Designing a Minibinder Against a Phosphohistidine Phosphatase

The target is a phosphohistidine phosphatase from Cytophagales, a member of a family of enzymes that remove phosphate from phosphorylated histidine. The sequence used here may be one domain of the full protein.

Target sequence: MVKNLLLIRHADAQMPQRNERDFERKLSEKGRSESALLGEYLQKLPFKIDTIYTSPSVRTLQTCAEIIQQLEVSPRIISSEEYYEATRNVMMAAVNRVDNIFENVAILAHNPSISHLYEYLTGDSQGGFVTAGCAWLQVLADQWEQVSGGMAETKDYYYPGMNSK

The binder is a minibinder of 87 residues, a small protein built mainly from helices.

Starting design: MSKELEFNKEQVIEAYEKMAELLEELKEEGKDDKDLEKLQEKVKELKEEVIKNNDVDSFVEDFAEIIQEMFSAFGDAGRRIYRALFA

Predicted complex (target, then binder):
């Protein structure tokens, strides 16, 4: 069966207010609009997302909420602390632990780890993710625990302002 | 609670129940003010809303809002409560 992996960076976030730490930063108004548009793009994909794994920070949860408002079928939403301040290796281990009953999975997280994971999985060293950017990868393995470097193929890369393909 | 929180009725209700317990512990520690009372009331309301509806997007949005309010009101104590939800 074809497995799809969506790598998503959270949308634009406000500068931290006085006394806020990074974890607490919320989306800007631009970020909310970008998240809704990303949701519209995701709704048009030729598959339904089964599960979104998200970092538990305020901005990633807000991005997630805006996205799923646009989806006709709500995916499972799983928050994991490991995605906040993750290394590429932590992110790769998270991909390997995805339950094989899920075929169409999104990971919603942060730079630089999401960009490093993309580069590792595809072998492509082109640019980092922009906010609300989404890479649609086709996984070249039958089971998630088998996924390793070079084992994904980029099918599309979405960014705010891009026309849907 | 594991290191993960799935946004479904059961786990979100459990998370709000845990949050309510920890907020009561803060009150017993002497942080009894209007911000604490407002947050306790809101947690009760959010738990009831989860019981009544099935909109996952609402669960996620409300949760993001309540954790931001908790961090704003309590700083490090609020962050400790949040991390305990994943314990």
């Amino acid at each position: 069966m074809v497995k799809n992996l969506l790598l998503i960076r959270h949308a634009d976030a406000q500068m931290p207010q006085r006394n806020e730490r990074d974890f607490e930063r919320k989306l800007s108004e631009k970020g909310r609009s970008e998240s809704a548009l990303l949701g519209e793009y995701l709704q048009k994909l030729p598959f339904k997302i089964d599960t979104i794994y998200t970092s538990p920070s305020v901005r990633t949860l807000q991005t997630c909420a805006e996205i799923i408002q646009q989806l006709e079928v709500s995916p499972r939403i799983i928050s994991s602390e490991e995605y906040y301040e993750a290394t590429r290796n932590v992110m790769m281990a998270a991909v390997n632990r995805v339950d094989n009953i899920f075929e169409n999975v999104a990971i919603l997280a942060h730079n630089p780890s999401i960009s490093h994971l993309y580069e590792y999985l595809t072998g492509d060293s082109q640019g980092g993710f922009v906010t609300a950017g989404c890479a649609w990868l086709q996984v070249l393995a039958d089971q998630w625990e088998q996924v390793s470097g070079g084992m994904a193929e980029t099918k599309d890369y979405y960014y705010p302002g891009m026309n849907s393909k | 609670m594991s290191k993960e929180l799935e946004f479904n009725k059961e786990q979100v209700i459990e998370a709000y129940e845990k949050m309510a317990e920890l907020l009561e512990e803060l009150k017993e520690e002497g942080k009894d003010d209007k911000d604490l009372e407002k947050l306790q009331e809101k947690v009760k309301e959010l738990k009831e809303e989860v019981i009544k509806n099935n909109d996952v997007d609402s669960f996620v949005e409300d949760f993001a809002e309540i954790i931001q309010e908790m961090f704003s009101a309590f700083g490090d104590a609020g962050r400790r409560i949040y991390r305990a939800l994943f314990a």

The site on the target combines several surfaces. One is a strand, R76 to S80, whose backbone can pair with a binder segment. Beside it lies a helix with a greasy face, including V58, L61, A65 and I68. A third region, around N19 to K26, is rich in charge: E20 and E24 are acidic, R21 and K26 are basic, and F23 offers an aromatic surface among them. P56, E81 and E82 complete the neighborhood.

The starting design meets the strand with its N-terminal loop, where L5 and F7 pair backbone to backbone with the target's S79 and I77. Its third helix lies against the greasy helix through V60, F63 and A64, while binder E61 forms a salt bridge with target R32. Its fourth helix brings R79, Y82, R83 and F86 toward the target's F23, E24, P56, S79 and E81.

Everything reported here, structures and outcomes alike, is computed; nothing has been measured in an assay. In each trial, mutations are made in the template, the best design so far by prediction.

1. Trial 1 makes the mutation F86Y in the fourth helix. The variant is a much poorer predicted binder, and the starting design remains the template. In the template, F86 rests against target P56 and S79. Tyrosine keeps the aromatic ring but adds a hydroxyl, and one possible reason for the drop is that this polar group is poorly accommodated here. The variant cannot be placed on the target with any confidence, so its own contacts are unknown.

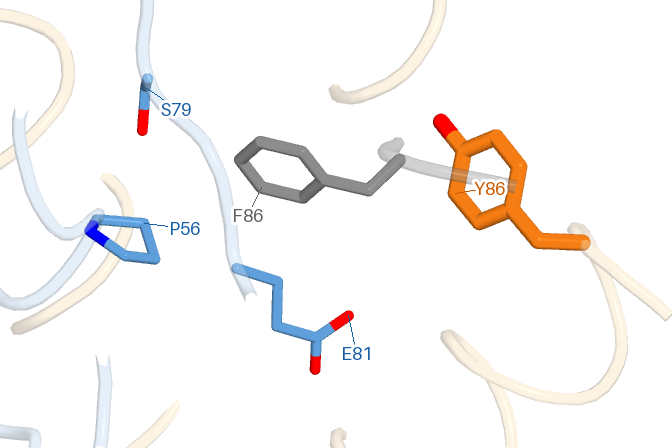
Close-up of F86Y laid onto the template's pose, with the old side chain in gray, the new one in orange and target residues P56, S79 and E81 in blue. Here and below, any dashes link polar atoms that lie close in one sampled model; only those that persist from model to model count as bonds in the text.

2. Trial 2 makes the mutation R79W, also in the fourth helix. The modelled interaction gets much weaker, so the template is unchanged. R79 forms a salt bridge with target E24 and lies along target R21, whose like charge is close by. Tryptophan is large and aromatic but carries no charge, so the likely cost is the lost partner for E24. Again the prediction gives no dependable placement for the variant.

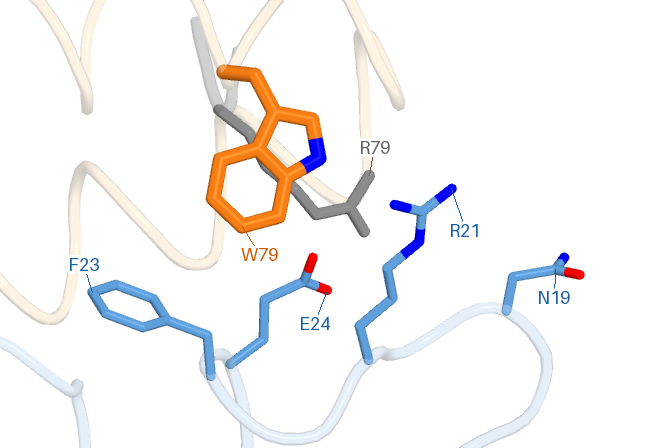
Close-up of R79W laid onto the template's pose, with target residues N19, R21, F23 and E24.

3. Trial 3 combines I67S + Q68E + F71L in the third helix with F86I in the fourth. The combination is expected to be a much weaker binder, and the template stays in place. I67 only grazes target V58, Q68 lies against K26, F71 covers F23 and E24, and F86 sits on P56 and S79. Two of the four mutations remove aromatic rings from the interface, which may contribute. The mutations arrive together, however, so the loss cannot be assigned to any one of them.

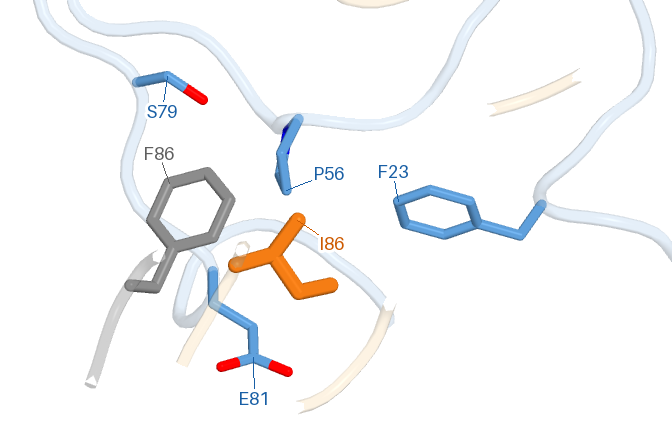
Close-up of F86I laid onto the template's pose, with target residues F23, P56, S79 and E81.

4. Trial 4 makes the single mutation F71H in the third helix. The variant is a better predicted binder and becomes the new template. F71 packs against target F23 and E24; H71 keeps its contact with E24, while F23 is now covered by binder I67 and R79. The L5 backbone gains a hydrogen bond to S79. In exchange, E4 gives up its contact with S80, and R79 moves off R21, which also removes a close pair of like charges. A plausible reason for the gain is that histidine, aromatic but polar, suits a spot beside an acidic residue better than phenylalanine does.

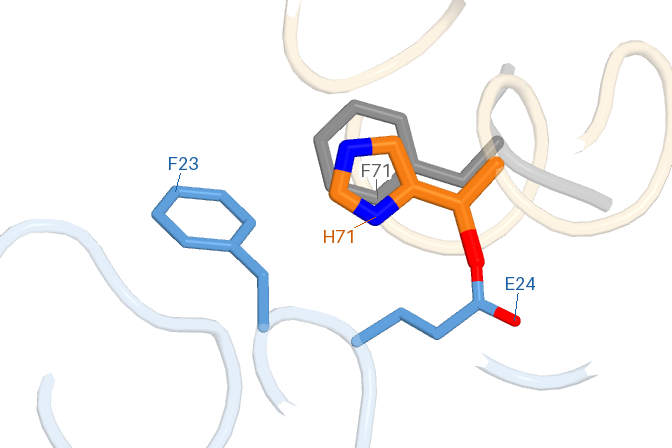
Close-up of F71H, with target residues F23 and E24.

5. Trial 5 makes the mutation Q68N in the third helix. The modelled interaction becomes much weaker, and the H71 design remains the template. In this template Q68 hydrogen-bonds to target E20 and packs against V58. Asparagine carries the same amide group on a shorter side chain, so it may fail to reach both partners. No trustworthy pose is available to test that idea.

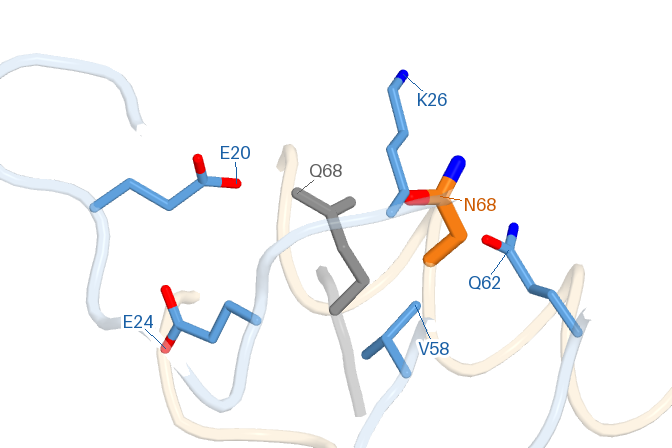
Close-up of Q68N, with target residues E20, E24, K26, V58 and Q62.

6. Trial 6 combines E49A + D76E + R79L + R83K. This variant is a poorer predicted binder, though it can still be placed on the target, and the template is kept. E49, in the second helix, has no lasting target contact before or after. E76 makes a salt bridge with target R21, which D76 hardly reaches. Against that, L79 loses the contacts R79 makes with F23 and Y84 and its salt bridge with E81, and K83 loses most of R83's contact with E81, including a second salt bridge. Elsewhere, Q68 exchanges its hydrogen bond to E20 for contact with K26, Y82 gains a hydrogen bond to the backbone of P56, and L5 and I67 lose contacts with S79 and F23. Leaving acidic E81 without its salt bridges may outweigh the gain at R21, but the mutations are not separated.

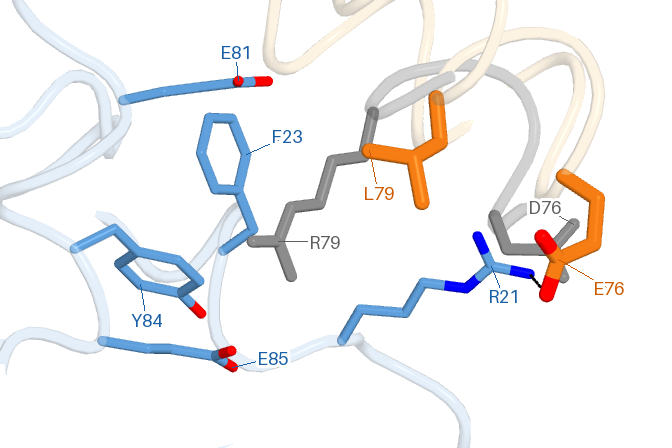
Close-up of R79L and D76E, with target residues R21, F23, E81, Y84 and E85.

7. Trial 7 returns to F86Y, now in the template that carries H71. The result is again a much weaker predicted binder, and the template does not change. F86 has no steady target contact in this template, so the contacts do not explain why a single added hydroxyl should cost so much.

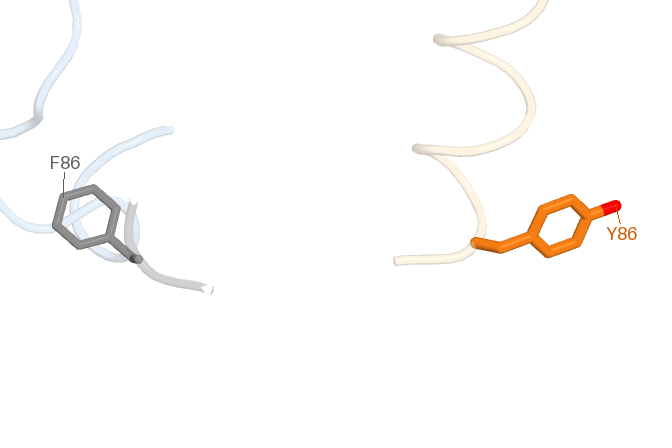
Close-up of F86Y laid onto the template's pose, where no target residue is close enough to be drawn.

8. Trial 8 combines Q68N + R79A + Y82L + R83K. The design is expected to bind much more weakly, and the template stands. The mutations touch Q68's contacts with E20 and V58, the salt bridges of R79 and R83 with E81, and Y82, which packs on F23 and P56 and hydrogen-bonds to S79. Q68N alone already gives a large predicted loss, so it could account for much of this one. The shares of the other three remain unknown.

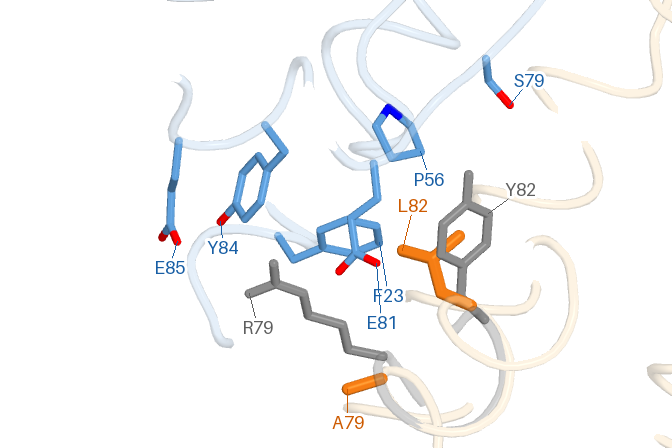
Close-up of R79A and Y82L laid onto the template's pose, with target residues F23, P56, S79, E81, Y84 and E85.

9. Trial 9 makes the mutation G78R at the start of the fourth helix. The modelled interaction is much weaker, and the template carries on. G78 has no steady contact with the target, so no existing contact is being removed. Arginine is far larger than glycine and positively charged, and in this template it may sit badly near the target's own R21.

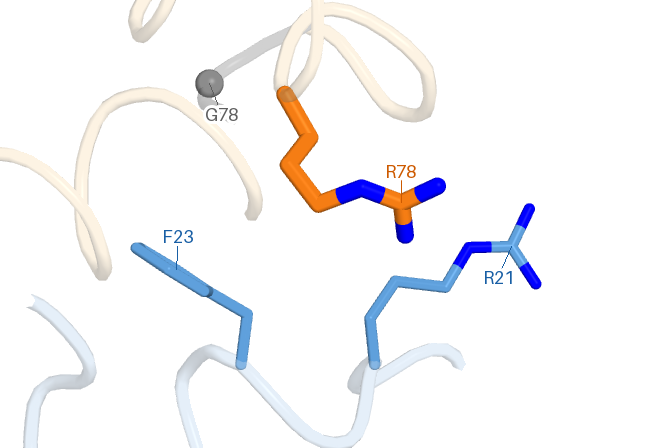
Close-up of G78R laid onto the template's pose, with target residues R21 and F23.

10. Trial 10 combines V60I + D76P + R79Y + R83I. It yields a much poorer predicted binder, leaving the template as it was. V60 packs on target L61 and A65, and D76 lies at the edge of contact with R21. R79 and R83 both pair with E81, and their replacements are uncharged, so the loss of both salt bridges is a reasonable suspect. The changes at positions 60 and 76 could matter as well.

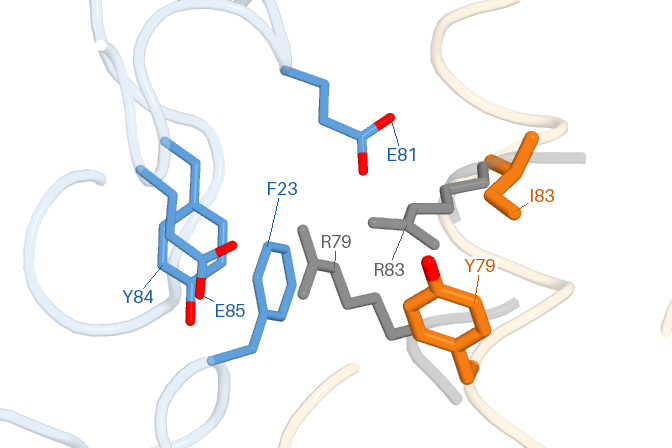
Close-up of R79Y and R83I laid onto the template's pose, with target residues F23, E81, Y84 and E85.

11. Trial 11 makes the mutation Y82M in the fourth helix. The variant is expected to be a much weaker binder, and the template is retained. Y82 packs on target F23 and P56 and hydrogen-bonds to S79. Methionine is greasy enough to cover F23 and P56, but it lacks the hydroxyl, so the missing bond to S79 is the likeliest cost.

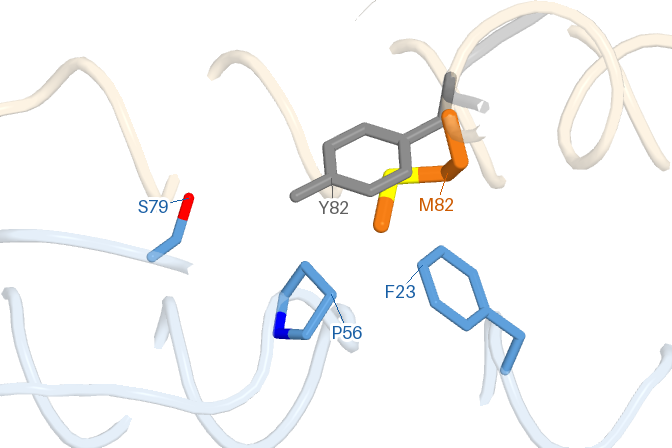
Close-up of Y82M laid onto the template's pose, with target residues F23, P56 and S79.

12. Trial 12 combines E61A + A64Y + Q68A + Y82H. The modelled interaction falls sharply, and the template is not replaced. Alanine at 61 cannot form the salt bridge with target R32, and alanine at 68 cannot make the side-chain hydrogen bond to E20. Tyrosine at 64 puts a bulky ring where a small alanine rests on L61, and histidine at 82 replaces a tyrosine that touches F23, P56 and S79. Lost polar partners may explain part of the result, but nothing here isolates one mutation.

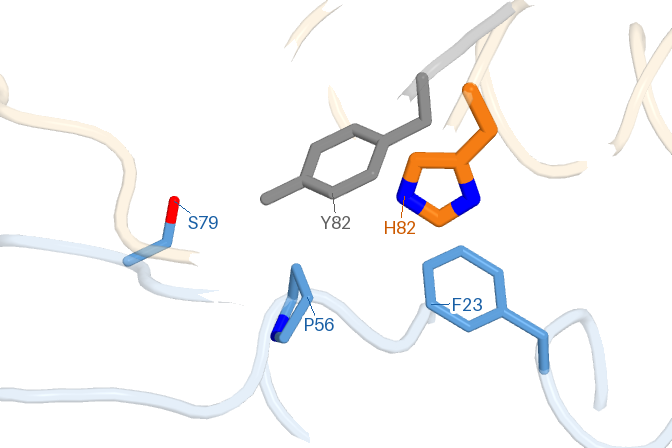
Close-up of Y82H laid onto the template's pose, with target residues F23, P56 and S79.

13. Trial 13 makes the mutation D76S in the loop before the fourth helix. This too gives a much poorer predicted binder, and the template holds. D76 only skims target R21. Serine removes a negative charge near that basic residue, which may hurt, yet so slight a contact does not fully explain so large a predicted loss.

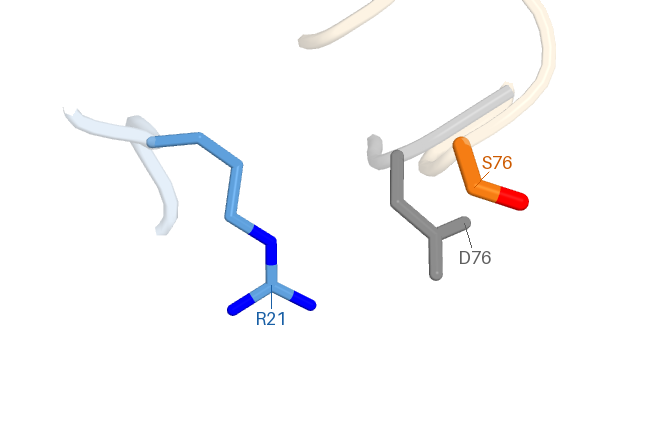
Close-up of D76S laid onto the template's pose, with target residue R21.

14. Trial 14 combines D57A + G78R + Y82M + F86Y. The combination is a better predicted binder and becomes the new template. A57 still packs on target I68 and Q69, though D57's hydrogen bond to Q69 is gone. R78 forms a salt bridge with E24 and packs on R21 despite the like charge, while R79 gives up its contacts with F23, E81 and Y84. M82 covers F23, P56 and E81, and Y86 packs on P56, S79 and E81 and hydrogen-bonds to S79. Q68 also gains contact with K26. G78R, Y82M and F86Y each give a large predicted loss alone, so they appear to depend on their context. One reading is that Y86 supplies the bond to S79 that M82 cannot, but no variant isolates that exchange.

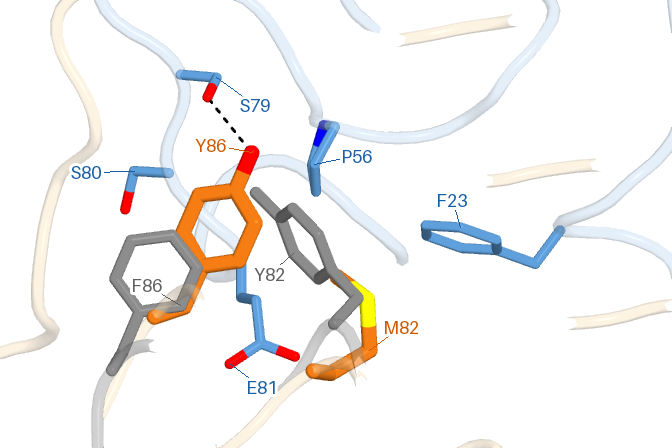
Close-up of Y82M and F86Y, with target residues F23, P56, S79, S80 and E81.

15. Trial 15 combines E4R + L5G + V56F + F63L. The result is a much weaker predicted binder, and the design from trial 14 remains the template. E4 packs on target I78, L5 bonds to S79 through its backbone, V56 lies at the margin near I68, S74 and I77, and F63 packs on L61. Glycine could still form backbone bonds, but its flexibility may loosen the loop that pairs with the strand. The other three mutations may be equally responsible.

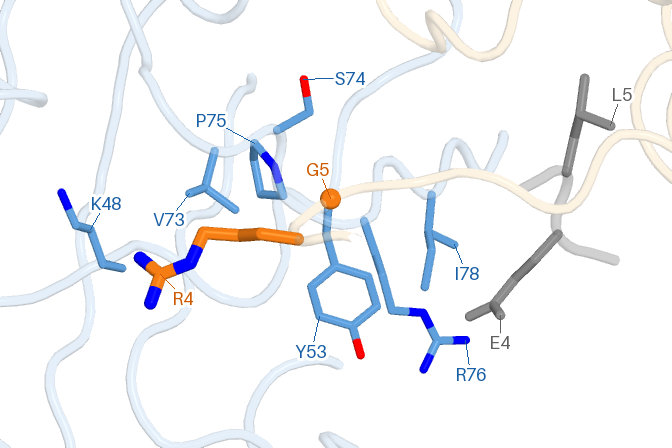
Close-up of E4R and L5G laid onto the template's pose, with target residues K48, Y53, V73, S74, P75, R76 and I78.

The best design overall is the one from trial 14, which carries D57A + F71H + G78R + Y82M + F86Y relative to the start. It is a far better predicted binder than the starting design, and its modelled interface is confident.

Final design: MSKELEFNKEQVIEAYEKMAELLEELKEEGKDDKDLEKLQEKVKELKEEVIKNNDVASFVEDFAEIIQEMHSAFGDARRRIMRALYA

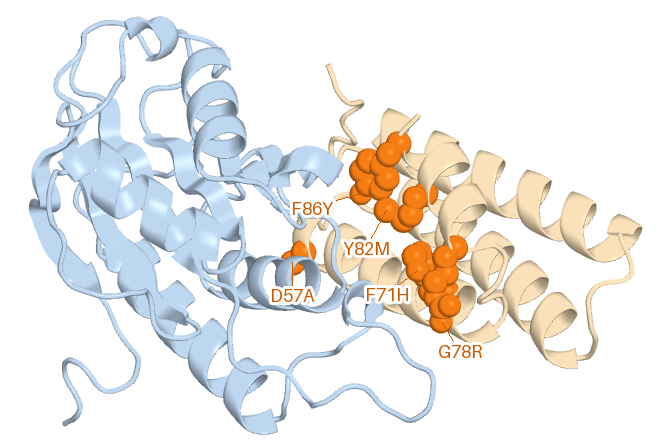
The whole final complex, with the target in pale blue, the binder in pale orange and the side chains that differ from the start as orange spheres.

What does this target want from a binder? Along the strand R76 to S80, the predictions favor a loop that pairs through its backbone, as L5 and F7 do, with E6 placed to meet basic R76. Against the greasy helix, they favor modest hydrophobic side chains at 60 and 64 and an aromatic one at 63, with acidic E61 facing R32. Those positions change only in groups, so the evidence for each is indirect.

The charged corner is more exacting. Position 71 favors histidine over phenylalanine beside F23 and E24. Position 68 favors glutamine, and shortening it to asparagine is predicted to be costly. Near E24 and E81, a positive charge on the fourth helix looks useful: R79 supplies it early on, and R78 takes over the salt bridge with E24 in the final design. An acidic residue at 76 seems worth keeping near R21, although its contact is slight.

Positions 82 and 86 are best considered together. The predictions favor a side chain that covers F23 and P56, plus a hydroxyl that reaches S79, supplied by Y82 in one template and by Y86 in the final design. What to avoid, on this evidence, is removing charge or hydrogen-bonding groups from the fourth helix without a replacement nearby, and assuming that a mutation's effect in one template will carry over to another.